# An antibody interface with a ParB-like nuclease family protein

A phenylalanine in a surface loop marks the binding site on this target, a ParB-like nuclease family protein from Actinomycetes. An aspartate and a serine share its loop, and nearby helices offer both charged and nonpolar side chains. The binder is an antibody Fv with a heavy chain (HC) and a light chain (LC).

Target sequence: MAQCPPEVRRALPMDRWQIDELFRLELPVEPIPITELDWQLSLPLWQRDGIRYQVAPAAVIADPDAYPHHVARVTAADESFPIHVIEHHGRLAVLDGFHRLVKAVMRGATTIDAMRLSRADLAAISRPDSSAA

Starting Fv: VH: QVQLQQSGPRLVRPSQTLSLTCAISGDSVSRPGIIWSWIRQSPSRGLEWLGRTFYVSRWRNEYAVSVKSRITVNPDTSRNQFTLQLNSVTPEDTALYYCARTDSGREIDGFDYWGQGTLVTVSS VL: QSALTQPASVSGSPGQSITISCTGTSSDGVSNLAVTWYQQHPDKAPKVLLYYYTKRASGVSSRFSGSKSGNTASLTISGLQAEDQADYHCSSVKENQQWVFGGGTKLTVL

Structure prediction before any mutation:
Amino acid sequence: MAQCPPEVRRALPMDRWQIDELFRLELPVEPIPITELDWQLSLPLWQRDGIRYQVAPAAVIADPDAYPHHVARVTAADESFPIHVIEHHGRLAVLDGFHRLVKAVMRGATTIDAMRLSRADLAAISRPDSSAA
Amino acid sequence: QVQLQQSGPRLVRPSQTLSLTCAISGDSVSRPGIIWSWIRQSPSRGLEWLGRTFYVSRWRNEYAVSVKSRITVNPDTSRNQFTLQLNSVTPEDTALYYCARTDSGREIDGFDYWGQGTLVTVSS
Amino acid sequence: QSALTQPASVSGSPGQSITISCTGTSSDGVSNLAVTWYQQHPDKAPKVLLYYYTKRASGVSSRFSGSKSGNTASLTISGLQAEDQADYHCSSVKENQQWVFGGGTKLTVL
């Protein structure tokens, strides 16, 4: 089982939020410049052959023919679902919607519709650390 | 087990409104990120997606371009169902109508559960 | 008509393999389709066979497989059996969130 690499753990939130509760949050939708988000596309966020943390989204953008299953996910991504972001260590981190973000990047968009969470919003939908329980 | 049970009239006169209901068991119409669609099928046009409703932060709708001026899809959380209304019908709206589900939160891209179908005839 | 083109019919004898194509057009802005395949027996609703052009749904026989090349996705059925006689549909999603279906293919098992 592939563990979350240190570079990903340092860069992105490690809270254990519930996806259904994330979609339930009633937050304003705002357009966010993709230039505030694309920094994380170099992180090895996506699986290969069922093993997590193997493929950077930027690698898929650079050579789509090498990643046909990821391209299928990107093509199918539903942009009517706003992505979710949070400020983390001075930058905007994506909580949900990496395939939607890549789709927007590949079509040459400059903004993407997003909901911005506060730390309180994220805490309210996250499970406690299991080691603390 | 998710099941979708359809109901509604089978004969509608031209210029009237076609109304169908899809009752859901084994899931919730309001479950965030789940998409509830209407699809119809006719010999001349095959399968045709009509529109959908879903909840992400608020209720949202998307409609097929071909019917968007005439269609409404509404959730009913109290009865755990969703409805189709198609206004100003013509004989070209005669078809077998289905409701269907898509789970956007999984690696599934398509309609994984379907209702039983309702044949609606639009005729004078 | 349909943004996805399928042959109207195909046929094969028991034990043979057949392939059904589903072709999009590059003018629709969709060159790598996220194709889903469905099987539909008479008087029944469609049933998902494959997602993302190759991934089998739970309980679907390995006789059903998928591939793509360019703007064409293909469904291959090996070892044809009488119960495979049905209509087969493909679907995808366009950039404007419009679901599209192919025209359908009637498979006859001879």

Numbering runs sequentially along each chain and follows no antibody scheme. Binder residues carry the prefix HC or LC, while unprefixed residues, such as that phenylalanine, F81, belong to the target. Each candidate is built from and compared with the parent, the best design at that point. All structures and binding effects are computed from modelled interfaces, and none is measured.

## 1. HC F54Y + HC V56A

Predicted affinity falls sharply with HC F54Y + HC V56A. In the parent, both CDR-H2 residues rest against F81, and HC V56 also reaches F23. The candidate cannot be placed reliably on the target. Adding a hydroxyl and trimming the valine may spoil a close hydrophobic fit, but the two effects cannot be separated.

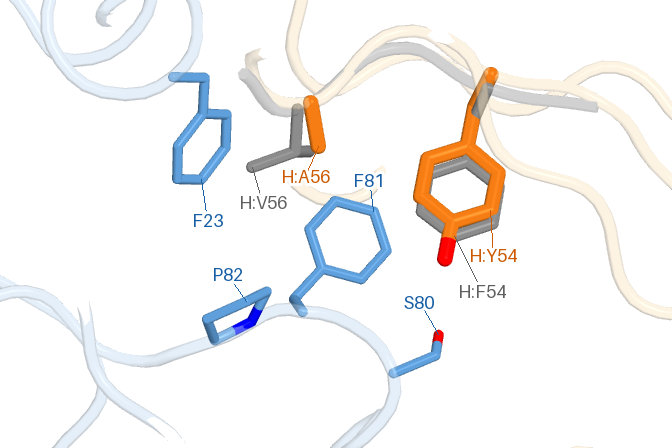
HC F54Y + HC V56A near F23, S80, F81 and P82, with old side chains in gray, new ones in orange and target residues in blue. Each close-up shows one of several predicted models, with close polar atoms joined by dashes; some don't hold up in repeat predictions, and the text doesn't count them.

## 2. HC R52S + LC Y52L

The candidate carrying HC R52S + LC Y52L is predicted to bind far more weakly. HC R52, in CDR-H2, forms a salt bridge with D78 and a hydrogen bond with S80. LC Y52, in CDR-L2, lies against A72 and R73 and hydrogen-bonds to the latter. The new binding geometry is uncertain, but serine lacks arginine's reach and charge, and leucine has neither ring nor hydroxyl, so either replacement could be responsible.

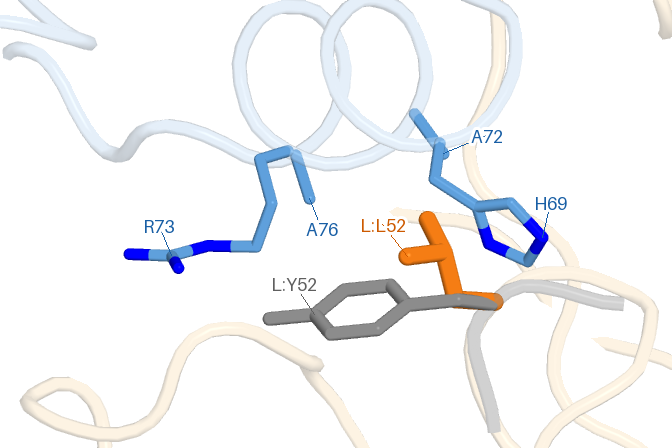
LC Y52L beside target residues H69, A72, R73 and A76.

## 3. LC T54D

LC T54D increases predicted affinity, and this candidate becomes the parent. The CDR-L2 threonine only grazes H69, whereas aspartate forms a hydrogen bond with it. A carboxylate is a good partner for the histidine ring's NH, which plausibly explains the gain. Elsewhere, LC Y53 gains contact with P68, while HC P32 leaves R24 and HC Y55 loses its hydrogen bond to E26.

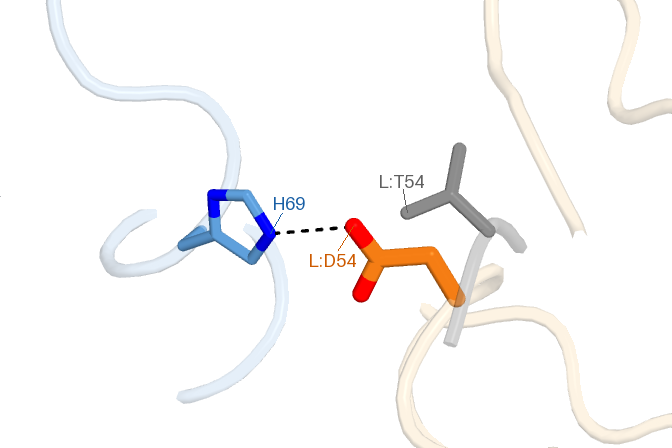
LC T54D beside target residue H69.

## 4. HC R60L

HC R60L is expected to hurt binding severely. In the current parent this CDR-H2 arginine makes only glancing contact with V29 and S80, yet the leucine variant has no dependable modelled arrangement. Such light contacts do not explain so large a loss.

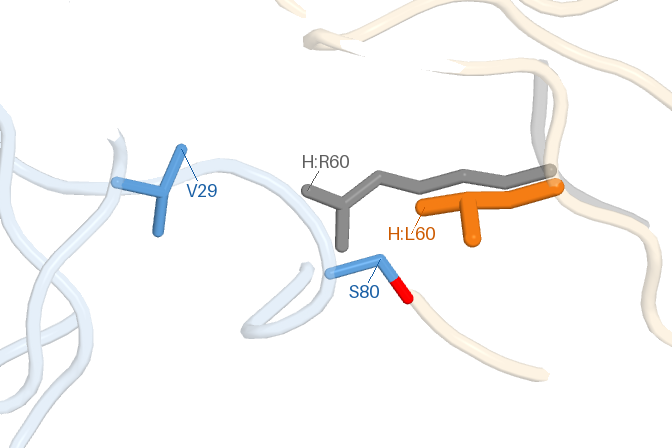
HC R60L with target residues V29 and S80.

## 5. HC F54T + LC A34L

With HC F54T + LC A34L, predicted affinity decreases steeply. The parent's HC F54 covers S80 and F81, and LC A34, in CDR-L1, sits against the helix at A72 and A76. No trustworthy complex emerges for the candidate. Threonine may leave a gap beside F81, leucine may crowd the helix, or both may contribute.

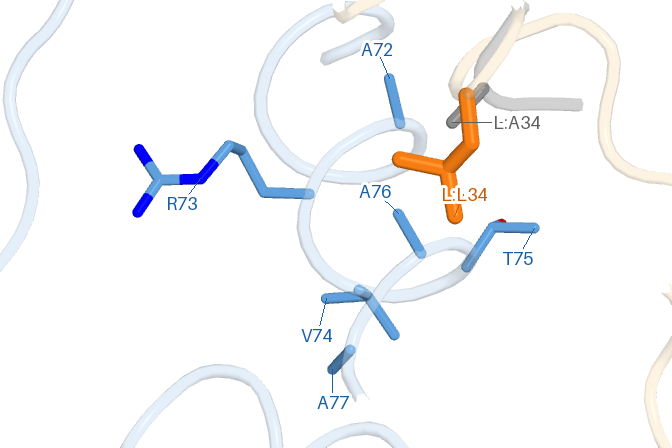
LC A34L alongside the target segment from A72 to A77.

## 6. HC F54Q

Predicted affinity falls with HC F54Q. Where phenylalanine presses against S80 and F81, glutamine merely brushes D78 and F81. HC I35 also loses contact with F81, and HC V56 with P82. HC S57 trades a hydrogen bond to the L27 backbone for one to the F23 backbone, and the contacts of HC P32 with R24 and HC Y55 with E26 return without compensating. A preference for a nonpolar ring here would fit this result and the earlier tyrosine and threonine candidates.

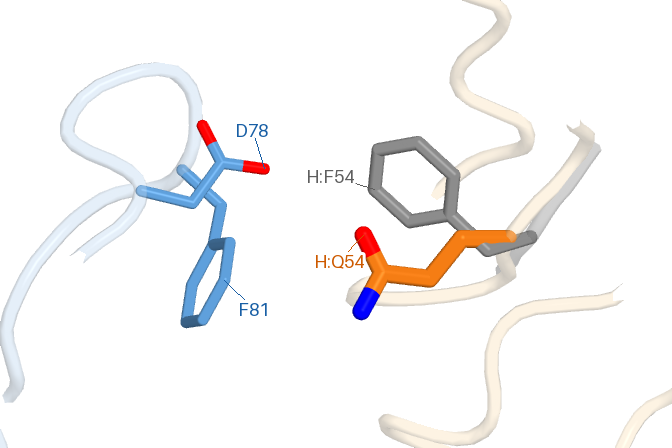
HC F54Q near target residues D78 and F81.

## 7. HC R52Y

HC R52Y brings a large decrease in predicted affinity. The arginine engages D78 and S80, and a neutral, rigid tyrosine cannot reproduce its salt bridge. The candidate's own contacts cannot be assigned with confidence, but this single replacement suggests that a positive charge beside D78 matters.

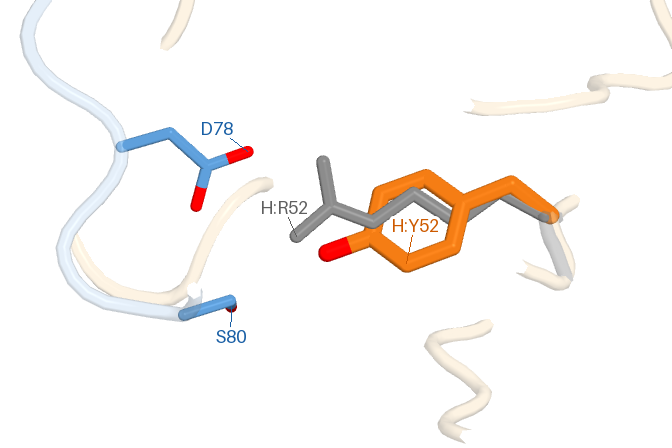
HC R52Y near target residues D78 and S80.

## 8. HC G33Q + HC V56Y

The Fv is predicted to bind more weakly with HC G33Q + HC V56Y. In CDR-H1, a glycine that hardly reaches F23 and F81 gives way to a glutamine that contacts F23 and hydrogen-bonds to D20. The tyrosine keeps the valine's contacts with F81 and P82, extends to F23, H84 and M115, and hydrogen-bonds to H84, R100 and the P82 backbone.

HC Y55 regains its bond to E26, but HC S57 loses its bond to L27, and LC Y53 parts from P68 and A72. The added bulk may disturb the fit elsewhere, so a richer set of local contacts need not improve predicted binding.

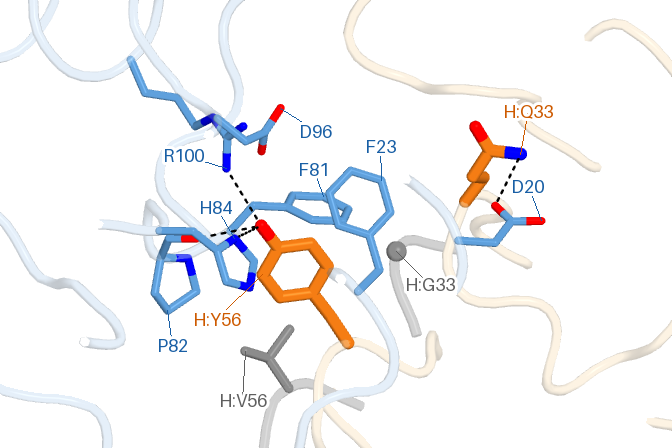
HC G33Q + HC V56Y among target residues D20, F23, F81, P82, H84 and R100.

## 9. HC E107W

Predicted affinity falls heavily with HC E107W. The CDR-H3 glutamate forms a salt bridge with R73 in the parent, and the candidate has no well-defined position on the target. Tryptophan removes the complementary charge and adds a large ring, either of which could account for the loss.

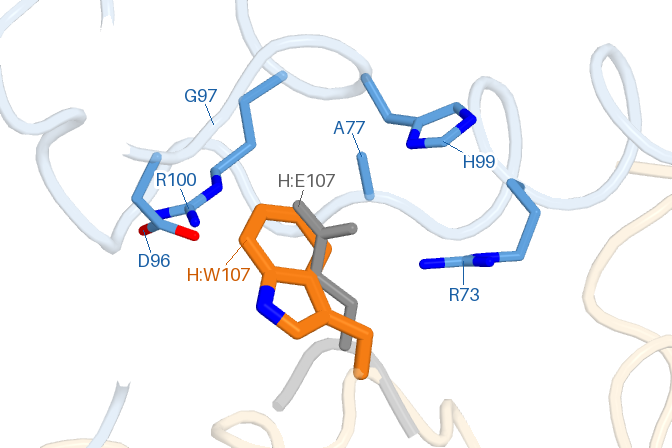
HC E107W with target residues R73, A77, D96, H99 and R100.

## 10. HC I35F + HC R52D

Together, HC I35F + HC R52D are expected to hurt binding greatly. In the parent, HC I35 of CDR-H1 leans on F81, while HC R52 pairs with D78 and S80. The modelled complex is too uncertain to show new contacts. Aspartate would put a negative charge near D78, an unfavorable change consistent with the other HC R52 candidates, and the larger phenylalanine's share is unknown.

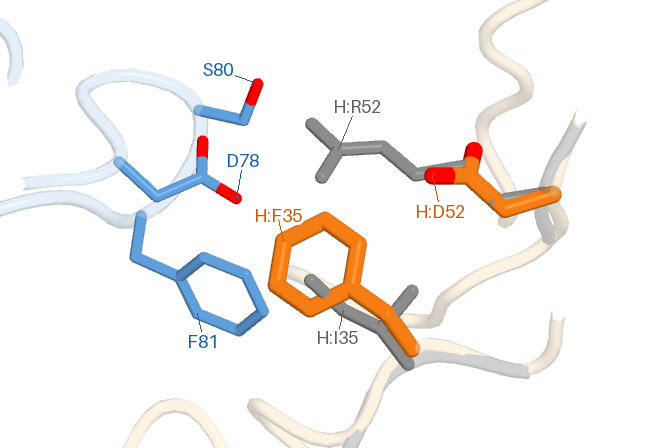
HC I35F + HC R52D near target residues D78, S80 and F81.

## 11. HC G33R

Predicted affinity rises sharply with HC G33R, which joins LC T54D in the parent. Glycine scarcely meets F23 and F81, whereas arginine lies against both rings and ends in a salt bridge with D96. Its long aliphatic stem and charged tip appear to suit this mixed surface, despite the positive charge of R100 nearby. HC P32 also regains R24, and LC Y53 forms a hydrogen bond with H69.

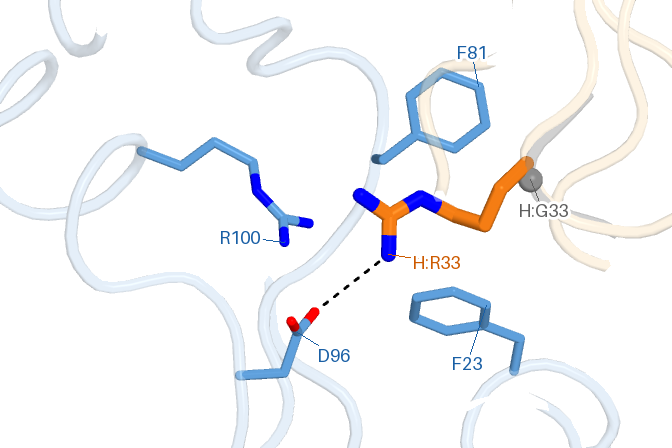
HC G33R among target residues F23, F81, D96 and R100.

## 12. HC P32V

HC P32V decreases predicted affinity. The CDR-H1 proline touches F23 and R24, but valine retains only F23. The adjacent HC R33 leaves D96 and R100 for contact with I19 and a salt bridge with D20, and HC V56 picks up F23. Proline's constrained backbone may therefore help to orient the arginine, in addition to its own packing.

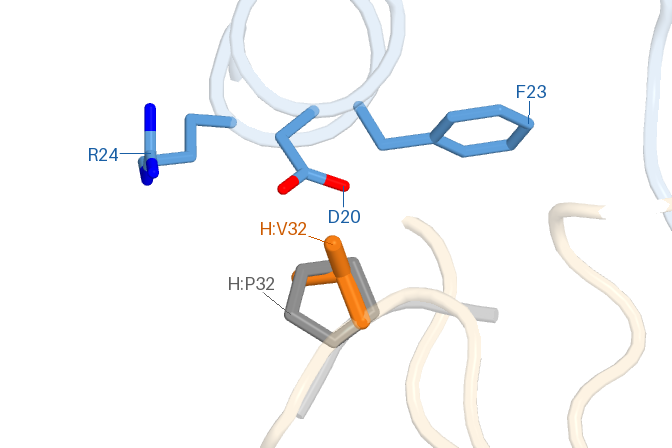
HC P32V beside target residues D20, F23 and R24.

## 13. HC R52K + HC Y55N

The HC R52K + HC Y55N candidate is predicted to bind more weakly. Lysine preserves the salt bridge with D78 but not the hydrogen bond to S80, and HC E62 loses its bond to S80 as well. HC Y55, in CDR-H2, only skims E26, and asparagine makes no persistent contact.

The loss is smaller than in candidates with serine, tyrosine or aspartate in place of HC R52. This suggests that charge does part of the work and arginine's branched hydrogen-bonding group adds more, although a contribution from HC Y55N cannot be excluded.

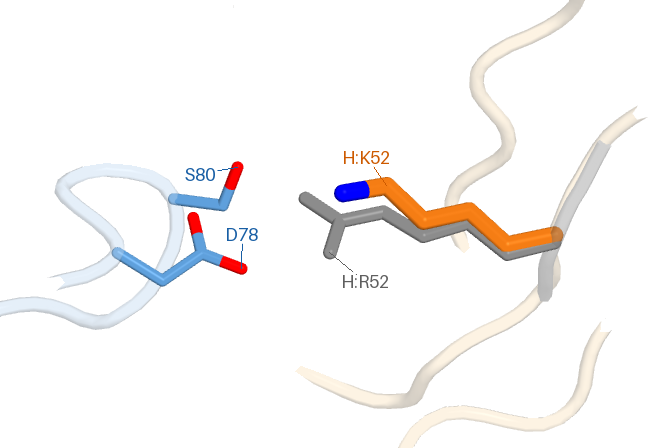
HC R52K with target residues D78 and S80.

## 14. HC D109P + LC Y53F

With HC D109P + LC Y53F the Fv is predicted to bind more tightly, and both replacements pass into the parent. In CDR-H3, proline rests on A76 as aspartate does. In CDR-L2, phenylalanine gives up tyrosine's hydrogen bond to H69 and its contact with A72, lying instead against P68 and H69. Less polar side chains may better match the target's alanine and proline, and the new proline may stiffen its loop, but neither replacement is tested alone.

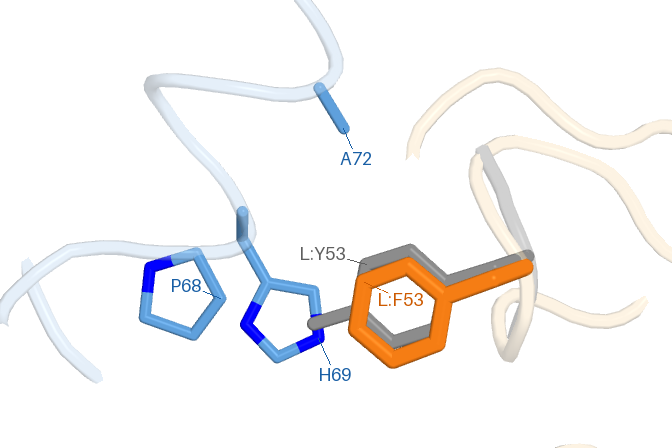
LC Y53F beside target residues P68, H69 and A72.

## 15. HC P32M + HC R33L

Predicted affinity decreases with HC P32M + HC R33L. Methionine, like valine before it, keeps F23 and loses R24. Leucine contacts I19, F23 and F81 but cannot form the salt bridge with D96. The close approach of like charges between HC E107 and D96 disappears, evidently without offsetting the losses. Hydrophobic contact alone seems a poor substitute for the proline and arginine pair.

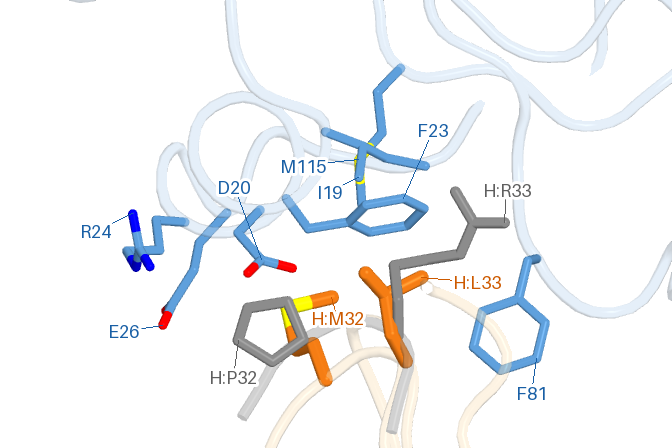
HC P32M + HC R33L near target residues I19, D20, F23, R24 and F81.

## What the target favors

The best design is candidate 14, which carries HC G33R + HC D109P + LC Y53F + LC T54D. Its interface is modelled with confidence, and it is predicted to bind far more tightly than the starting Fv.

Final Fv: VH: QVQLQQSGPRLVRPSQTLSLTCAISGDSVSRPRIIWSWIRQSPSRGLEWLGRTFYVSRWRNEYAVSVKSRITVNPDTSRNQFTLQLNSVTPEDTALYYCARTDSGREIPGFDYWGQGTLVTVSS VL: QSALTQPASVSGSPGQSITISCTGTSSDGVSNLAVTWYQQHPDKAPKVLLYYFDKRASGVSSRFSGSKSGNTASLTISGLQAEDQADYHCSSVKENQQWVFGGGTKLTVL

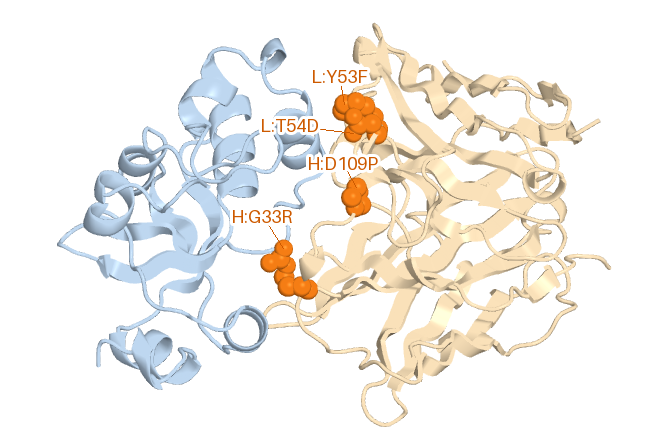
The final complex, with the target in pale blue, the binder in pale orange and side chains that differ from the start as orange spheres.

The predictions favor a close nonpolar surround for F81, supplied by HC I35, HC F54 and HC V56, with the most direct evidence for phenylalanine at HC position 54. Around it they favor complementary charges: HC R52 facing D78 and S80, HC E107 facing R73, and HC R33 reaching past F23 and F81 to D96, with HC P32 beside it. HC R60 is also best retained, although its contacts do not show why.

Along the helix from P68 to A76, the predictions favor an aspartate at LC position 54 that can hydrogen-bond to H69. HC P109 and LC F53 are supported as a pair, and the case for keeping a small LC A34 and an aromatic LC Y52 likewise rests on double replacements. The changes to avoid, on these predictions, are those that remove or reverse a salt-bridging charge, put a polar residue in place of HC F54, or add bulk that gains local contacts at the expense of others.